Substitutions in a nanobody directed at a Mesorhizobium aconitase X swivel domain-containing protein

Target, an aconitase X swivel domain-containing protein from an unclassified Mesorhizobium (possibly a single domain of it): MISDALPILALEKPINLWGGLDPRDGTITDGGHPQRGQSIAGKVVILPGTHGSSSGVSILIDAVRRGFGPAAIVVRRPDPQIAIASLLARELYGTTLPVKVANADEYSQLEKQRSISVAHLFPSRDQNS

Starting nanobody, numbered sequentially along the chain rather than by an antibody scheme: QVQLVESGGGLVQAGGSLRLSCAASGSISNLILMGWYRQAPGKQREVVATSIGGGYIHYADSVKGRFTISRDNDKNTVDLQMNNLKPEDTADYYCRALLLSPSGGITWYWGQGTQVTVSS

A model of the two together, with the target as the first chain:
């Protein structure tokens, strides 16, 4: 079986979901973001945080609905906008947006990696590391 | 504490119209979502229509083109205009709100519900 690994996109700065993400293709559009022009679609996004209006939740949900959401999001600390987006994607569309709160070692390792499978990122509940 | 108060339910014949209204009051912080859910007898509660901050609106497929949600952020109200009603729209209709506290707490609130009965 061929690997099902997905590319990792490690964001260098927090993202402003409101006005800084295009839901039509998942592209980072914030002119002040060093990765402007790159897309989050289909990637495991290592996210240092969000800022700006909490209305940006709707932008992320719209991207997910359109099929241009990330494959998963990894945060170092709980992020309320991401948590709400994951809840509402499930509630409204039955769509999974996986979110992991990684400890410092995991987060640092993932930032340096180029790919990972979703199964490795979210192991079974019966497995404790 | 937040309270949601619905109004506008009642009995209507198939093909008719009703307008539901919901007002939120109390200690309102960042009000992310206001919307309408419904529960028919013996069924699970389901989403009907929601308005999310930033202007995103979601409708259940079964009500698209017939129902219109509108939200007034100044009054913290959400209305549901229901046109071309069908007997299968008969249910208790519940207002729902999602709030985000400044500390990051996420809290859902429900109204008491208002009954809509659509006779054939």
């Amino acid at each position: 079986m061929i690997s099902d690994a997905l590319p990792i996109l490690a964001l260098e700065k927090p993202i402003n979901l409101w006005g800084g993400l295009d839901p039509r293709d998942g592209t980072i559009t914030d002119g002040g973001h060093p990765q402007r022009g790159q897309s989050i679609a289909g990637k495991v996004v290592i996210l240092p945080g969000t800022h700006g209006s909490s209305s940006g939740v709707s932008i992320l949900i719209d991207a997910v609905r359109r099929g241009f959401g990330p494959a998963a999001i990894v945060v170092r600390r709980p992020d309320p906008q991401i948590a709400i987006a994951s809840l509402l994607a499930r509630e409204l569309y039955g769509t999974t947006l996986p979110v992991k709160v990684a400890n410092a070692d995991e987060y640092s390792q993932l930032e340096k990696q180029r790919s990972i499978s979703v199964a490795h990122l979210f192991p079974s509940r019966d497995q404790n590391s | 504490q937040v309270q949601l108060v619905e109004s506008g339910g009642g009995l209507v014949q198939a093909g008719g119209s009703l307008r539901l209204s919901c007002a939120a009051s109390g200690s309102i912080s960042n009000l992310i979502l206001m919307g309408w859910y419904r529960q028919a007898p013996g069924k699970q509660r389901e989403v009907v229509a929601t308005s999310i901050g930033g202007g995103y609106i979601h409708y259940a497929d079964s009500v698209k083109g017939r129902f219109t949600i509108s939200r007034d952020n100044d009054k913290n109200t959400v209305d549901l205009q229901m046109n071309n009603l069908k007997p299968e729209d008969t249910a208790d209709y519940y207002c729902r709100a999602l709030l985000l506290s400044p500390s990051g707490g996420i809290t859902w609130y429900w109204g008491q519900g208002t009954q809509v009965t659509v006779s054939s």

Nothing was measured in the laboratory, and all structures and effects on binding are computed predictions.

The first variant carried Gly55Asp and His58Phe in CDR2. Gly55 had no persistent target contact, while His58 lay against target Leu92 and Tyr93. Benchmarked against the starting design, the variant ranked higher for predicted binding, and both substitutions were kept. Phe58 retained both partners, framework Val47 gained contact with target Leu92, and Asp55 made no lasting contact. A less polar ring plausibly suited this hydrophobic patch, although the two effects were not separated.

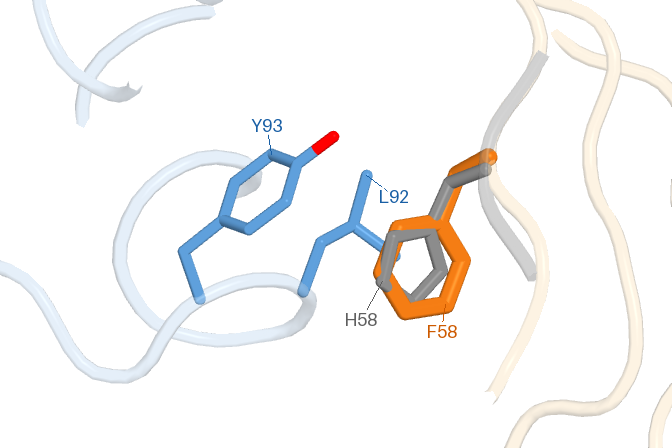
His58Phe beside target Leu92 and Tyr93, with the old side chain gray, the new one orange and target residues blue. These views use one predicted model apiece and draw its polar contacts as dashes; the description keeps to bonds found in a majority of the models.

Gly54Leu in CDR2 was paired with Leu98Tyr in CDR3. Gly54 had no stable contact in the best design so far, and Leu98 rested on target Ile84. With both adopted, the binder was predicted to bind far more loosely, and they were dropped. Leu54 met target Ser55 through packing and a backbone hydrogen bond, Tyr98 contacted target Ile84 and Leu88 and hydrogen-bonded to Glu91, and binder Ile106 reached target Ala83. These added contacts did not explain the loss.

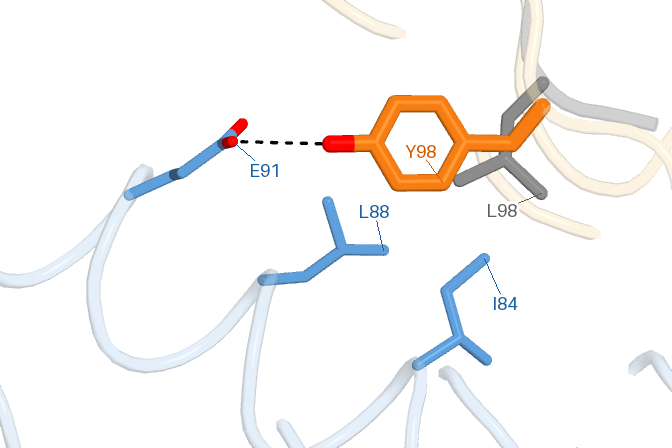
Leu98Tyr with target Ile84, Leu88 and Glu91.

Ile32Leu altered a CDR1 residue that lay against target Ile84. Introduced alone, it impaired predicted binding and was not retained. Leu32 touched target Ser54, Val57 and Ile84, and binder Leu100 gained contact with Ile84, so the contacts offered no clear reason for the decline.

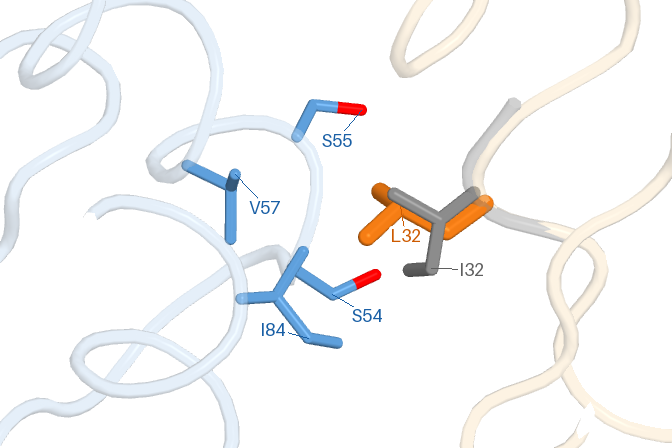
Ile32Leu with target Ser54, Ser55, Val57 and Ile84.

Ile106Pro replaced a CDR3 side chain that also rested on target Ile84. Compared with the best design so far, the variant ranked far lower for predicted binding and was discarded. No reliable complex was obtained. Proline may have removed useful hydrophobic contact or distorted the loop, since it constrains the backbone and lacks an amide hydrogen.

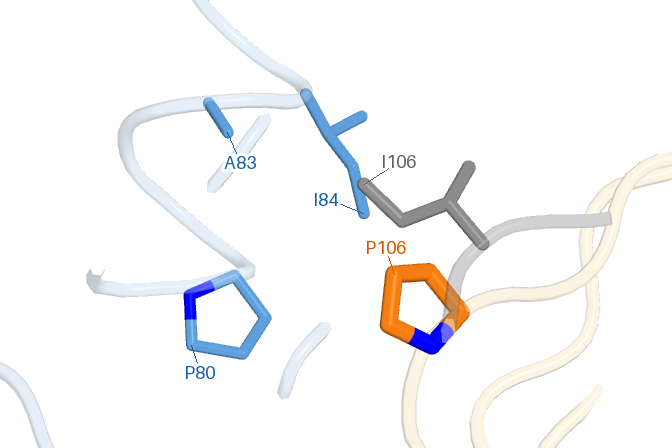
Ile106Pro with target Pro80, Ala83 and Ile84.

Thr50Ile and Gly53Tyr changed CDR2 residues that only grazed target Leu92 and Ser55, respectively. Once they were adopted, the binder was expected to bind much more loosely, and neither was kept. The nanobody could not be placed with confidence. A bulky ring at position 53 may have crowded the target surface, though Ile50 could also have contributed.

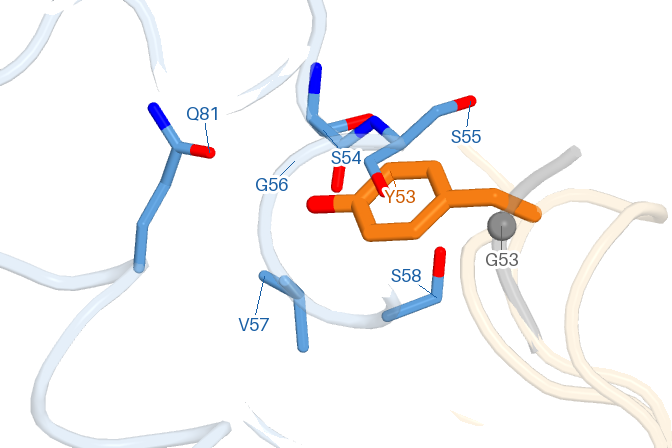
Gly53Tyr near target Ser54 to Ser58 and Gln81, with the variant overlaid on the earlier design's pose.

Another variant combined Gly54Ile, Phe58Ile and Gly104Ala. Gly54 lacked a persistent contact, Phe58 lay on target Leu92 and Tyr93, and Gly104 in CDR3 brushed target Pro80. Together the substitutions severely impaired predicted binding and were set aside. The binding mode became uncertain. Loss of the aromatic ring and reduced flexibility in two loops were both possible causes.

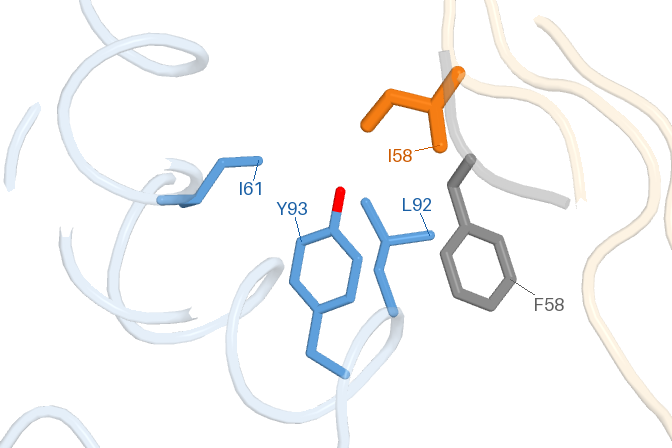
Phe58Ile with target Ile61, Leu92 and Tyr93.

Ile32Leu was then combined with Pro102Ser and Gly105Thr in CDR3. Ile32 contacted target Ile84, whereas Pro102 and Gly105 had no lasting partners. Against the best design so far, this variant ranked higher for predicted binding, and all three substitutions were carried forward. Leu32 lay on target Val57 and Ile84, while Ser102 and Thr105 made no stable contacts. Binder Ile52 lost contact with target Leu88, and binder Leu100 with target Pro80. Because Ile32Leu alone had been unfavorable, the gain evidently depended on one or both CDR3 substitutions, perhaps through loop shape, as the contacts did not account for it.

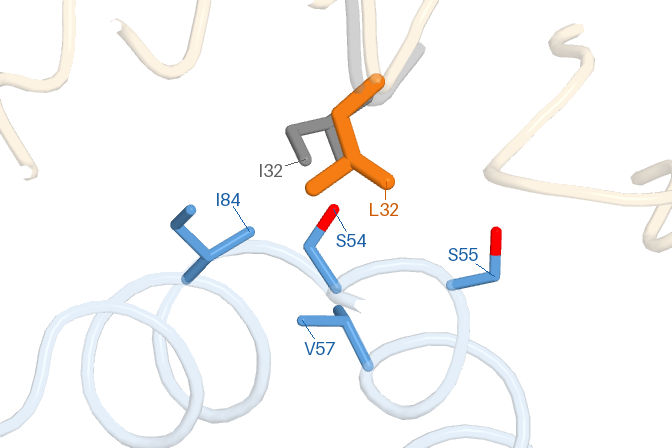
Ile32Leu with target Ser54, Ser55, Val57 and Ile84.

Gly53Leu, Gly54Leu and Tyr56Phe were tested together in CDR2. Gly53 skimmed target Ser55, to which Gly54 now formed a backbone hydrogen bond. Tyr56 lay against target Ser58, Ile61, Asp62 and Tyr93 and hydrogen-bonded to the last. With these adopted, modelled binding was far looser, and the set was dropped. No dependable arrangement emerged. The leucines may have crowded the turn, and phenylalanine lacks tyrosine's hydrogen-bonding hydroxyl.

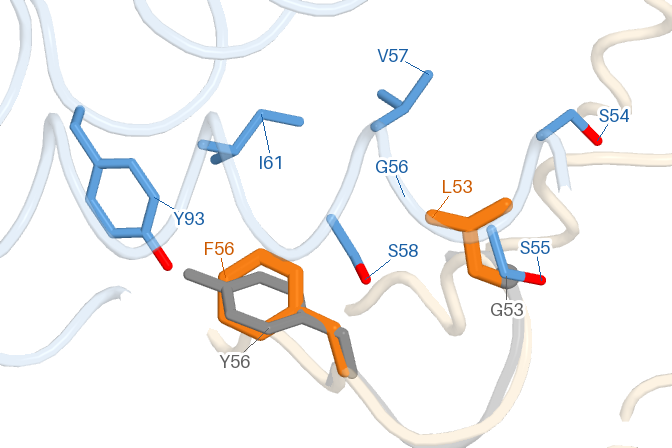
Tyr56Phe and Gly53Leu near target Ser55, Ser58, Ile61 and Tyr93, with the variant overlaid on the earlier design's pose.

Thr50Ser, Ile52Gly and Leu100Ser each shortened a side chain. Thr50 grazed target Leu92, Ile52 rested on target Ser58, and Leu100 lightly touched target Ser54 and Pro80. When introduced, they greatly impaired predicted binding and were not kept. The complex could not be modelled reliably, possibly because too much nonpolar surface had been removed from CDR2 and CDR3.

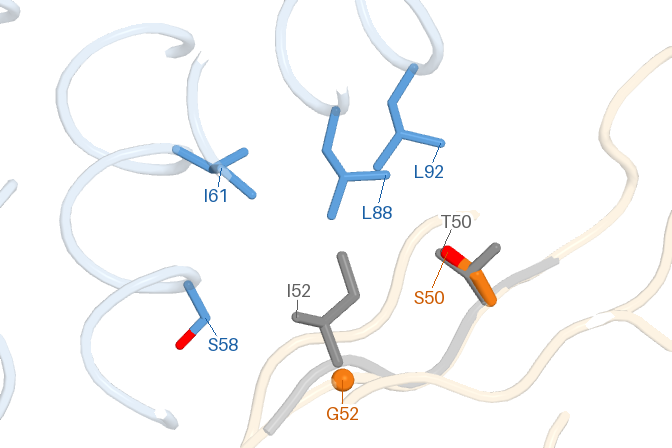
Ile52Gly and Thr50Ser near target Ser58, Ile61, Leu88 and Leu92, with the variant overlaid on the earlier design's pose.

Ile52Val and Gly53Pro affected adjacent residues, the first against target Ser58 and the second just reaching target Ser55. The variant ranked far below the best design so far for predicted binding and was discarded. Its position on the target was uncertain. Proline may have blocked a backbone conformation open to glycine, although the shorter valine could not be excluded as a cause.

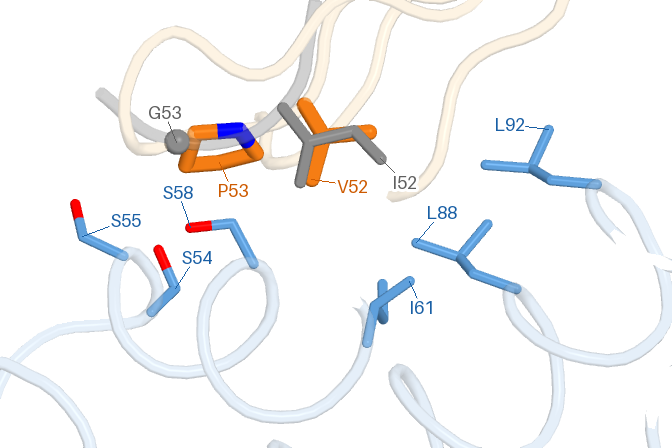
Ile52Val and Gly53Pro with target Ser54, Ser55, Ser58, Ile61, Leu88 and Leu92.

Leu32Phe and Ile106Phe changed residues that shared target Ile84, with Leu32 also touching target Val57 and Ile106 target Pro80. Once both were adopted, the binder was predicted to bind much more loosely, and neither was retained. No credible complex resulted. Two rigid rings may have been too bulky for a site previously occupied by aliphatic side chains.

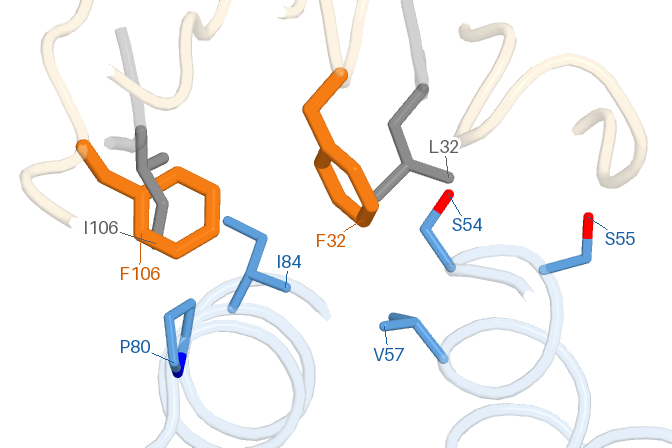
Leu32Phe and Ile106Phe with target Ser54, Ser55, Val57, Pro80 and Ile84.

Thr50Arg, Gly53Leu and Tyr56Arg came next. Thr50 and Gly53 had marginal contacts with target Leu92 and Ser55, while Tyr56 spanned target Ser58, Ile61, Asp62 and Tyr93. The combination sharply impaired predicted binding and was dropped. The nanobody had no well-defined placement. Although target Asp62 offered a nearby negative charge, the arginines may have suited their partly hydrophobic surroundings poorly, and position 53 again received extra bulk.

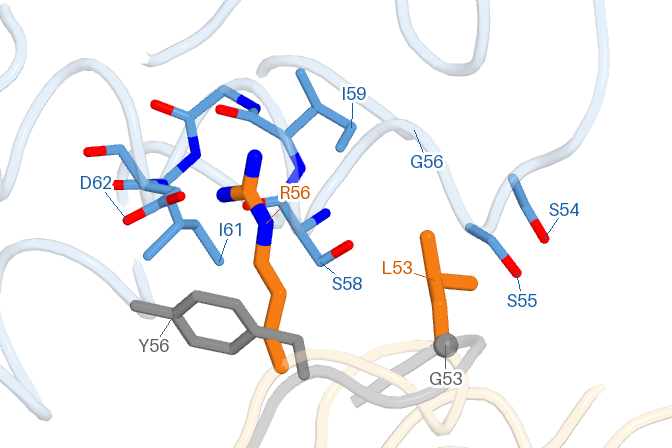
Tyr56Arg and Gly53Leu near target Ser55, Ser58, Ile61 and Asp62, with the variant overlaid on the earlier design's pose.

Phe58Tyr was paired with Arg96Val in CDR3. Phe58 lay on target Leu92 and Tyr93, and Arg96 formed a salt bridge with target Glu91. Benchmarked against the best design so far, the variant ranked far lower for predicted binding and was not pursued. No trustworthy structure of the complex emerged. Valine cannot form the salt bridge, a plausible cause, but the added hydroxyl at position 58 may also have mattered.

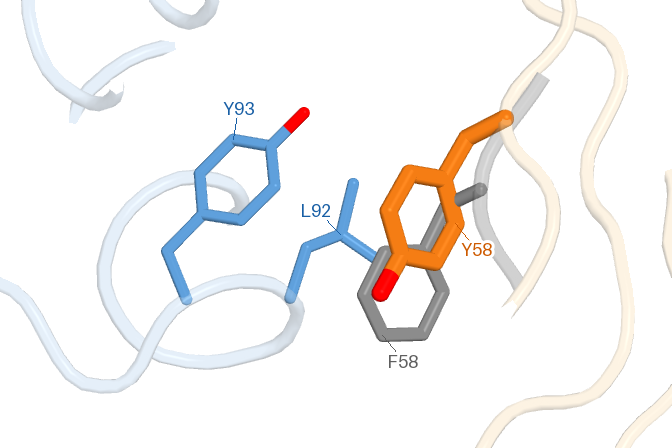
Phe58Tyr with target Leu92 and Tyr93.

Ile52Ser, Tyr56Phe and Ile106Val were introduced together. Ile52 contacted target Ser58, Tyr56 hydrogen-bonded to target Tyr93 amid its packing contacts, and Ile106 rested on target Pro80 and Ile84. With these adopted, the binder was expected to bind far more loosely, so they were set aside. The binding mode was unresolved. Loss of a hydroxyl and of nonpolar surface at two sites may have acted cumulatively.

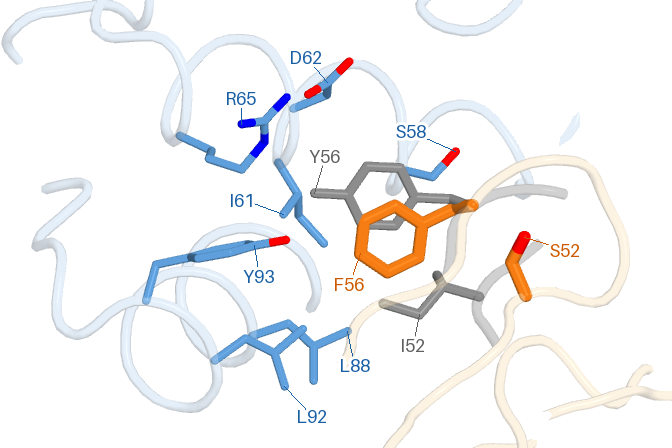
Tyr56Phe and Ile52Ser near target Ser58, Ile61, Asp62 and Tyr93, with the variant overlaid on the earlier design's pose.

Asn30Glu and Leu32Ala in CDR1 were combined with Gly54Ser. Asn30 hydrogen-bonded to target Ser54, Leu32 lay on target Val57 and Ile84, and the Gly54 backbone hydrogen-bonded to target Ser55. The substitutions greatly impaired predicted binding, and the variant was discarded. Glu30, Ala32 and binder Ser54 only brushed target Ser54, Ile84 and Ser55, respectively. Binder Leu100 regained target Pro80, but Ile106 lost it, and Tyr56 lost target Ile61. Weakened CDR1 anchoring may have loosened the wider interface.

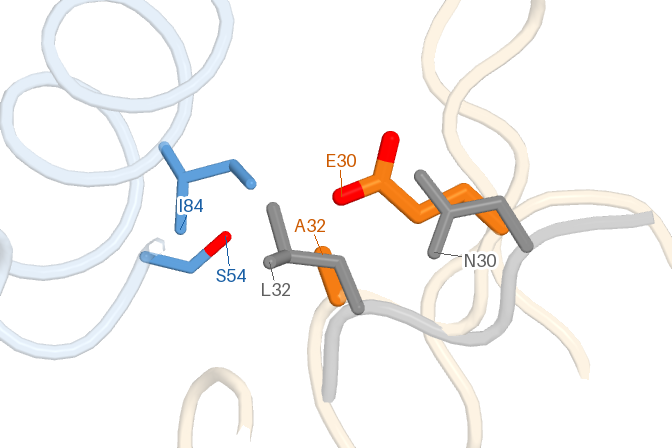
Leu32Ala and Asn30Glu with target Ser54 and Ile84, with the earlier binder overlaid on the new pose.

Thr50Ser and Ile106Thr replaced residues that grazed target Leu92 and rested on target Pro80 and Ile84, respectively. Relative to the best design so far, the variant ranked far lower for predicted binding and was dropped. It could not be positioned reliably. A smaller, polar residue at 106 probably suited the nonpolar patch poorly, although Ser50 was not tested alone.

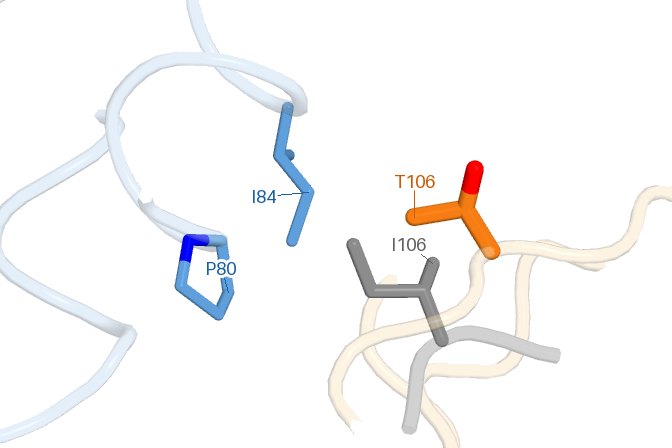
Ile106Thr with target Pro80 and Ile84.

Ile52Tyr, Phe58Tyr and Trp108Gly formed another variant. Ile52 touched target Ser58, Phe58 target Leu92 and Tyr93, and Trp108 in CDR3 target Leu87 and Leu88. Once they were adopted, modelled binding was much looser, and none was kept. No convincing complex was found. Removing the indole would have uncovered the two leucines, and either tyrosine may have added a poor fit.

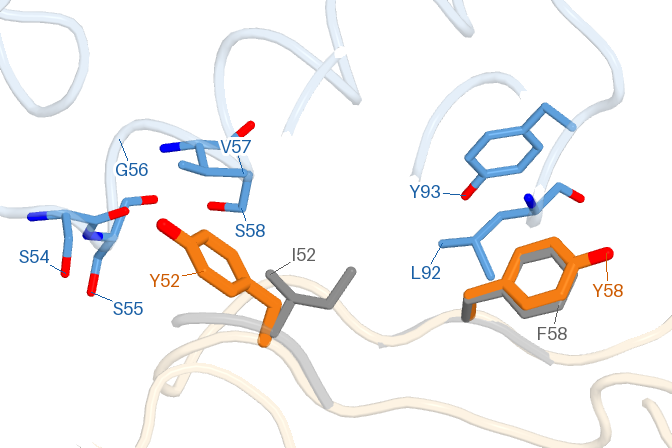
Ile52Tyr and Phe58Tyr near target Ser54 to Ser58, Leu92 and Tyr93, with the variant overlaid on the earlier design's pose.

Gly54Ser was also tested alone, at the CDR2 residue whose backbone hydrogen-bonded to target Ser55. When introduced into this binder, it improved predicted binding and was kept. Binder Ser54 preserved the hydrogen bond, Leu32 gained contact with target Ser54, and Ile52 lost contact with target Ser58. Serine may have steadied the turn while adding little bulk. The result also suggested that the earlier loss with Asn30Glu, Leu32Ala and Gly54Ser stemmed from one or both CDR1 substitutions.

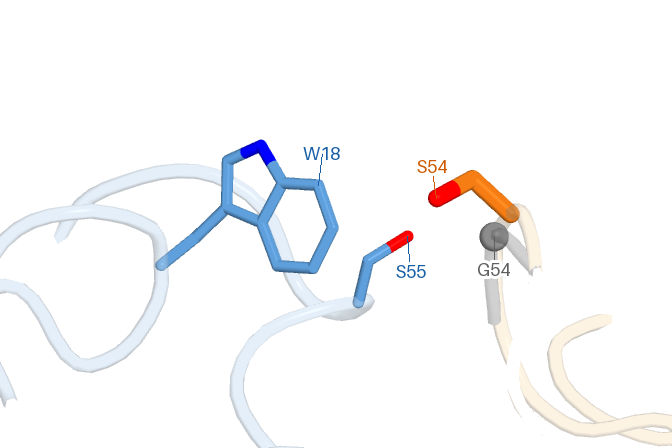
Gly54Ser with target Trp18 and Ser55.

This variant was the best design overall, carrying Ile32Leu, Gly54Ser, Gly55Asp, His58Phe, Pro102Ser and Gly105Thr. It ranked far above the starting design for predicted binding, and its interface was modelled with confidence.

Final sequence: QVQLVESGGGLVQAGGSLRLSCAASGSISNLLLMGWYRQAPGKQREVVATSIGSDYIFYADSVKGRFTISRDNDKNTVDLQMNNLKPEDTADYYCRALLLSSSGTITWYWGQGTQVTVSS

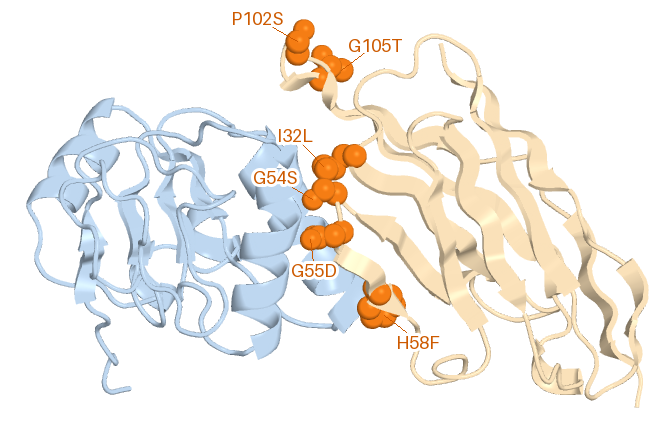
The whole final complex, with the target pale blue, the binder pale orange and side chains that differ from the start as orange spheres.

Overall, the predictions favored hydrophobic coverage of a largely helical target surface. Aliphatic binder residues Leu32, Leu98, Leu100 and Ile106 surrounded target Ile84, while Leu33 and Trp108 covered target Leu88 and Leu87, respectively. Binder Phe58 supplied a nonpolar ring against target Leu92 and Tyr93, with Val47 also on Leu92. Polar anchors completed the site: binder Arg96 and Tyr37 engaged target Glu91, Tyr56 hydrogen-bonded to target Tyr93, and the backbone of a small residue at position 54, preferably serine, bonded to target Ser55.

The predictions disfavored proline at binder position 106, and every variant that replaced Ile106, Gly53, Ile52, Thr50 or Tyr56 fared much worse. So did those with bulky residues at 54, alanine or phenylalanine at 32, or loss of Phe58, Arg96 or Trp108. Apart from Ile106Pro, these substitutions were tested only in combination, so their individual costs remained uncertain. Additional contacts did not by themselves signal better predicted binding, and the benefit of leucine at 32 appeared only alongside CDR3 substitutions that had no stable target contact.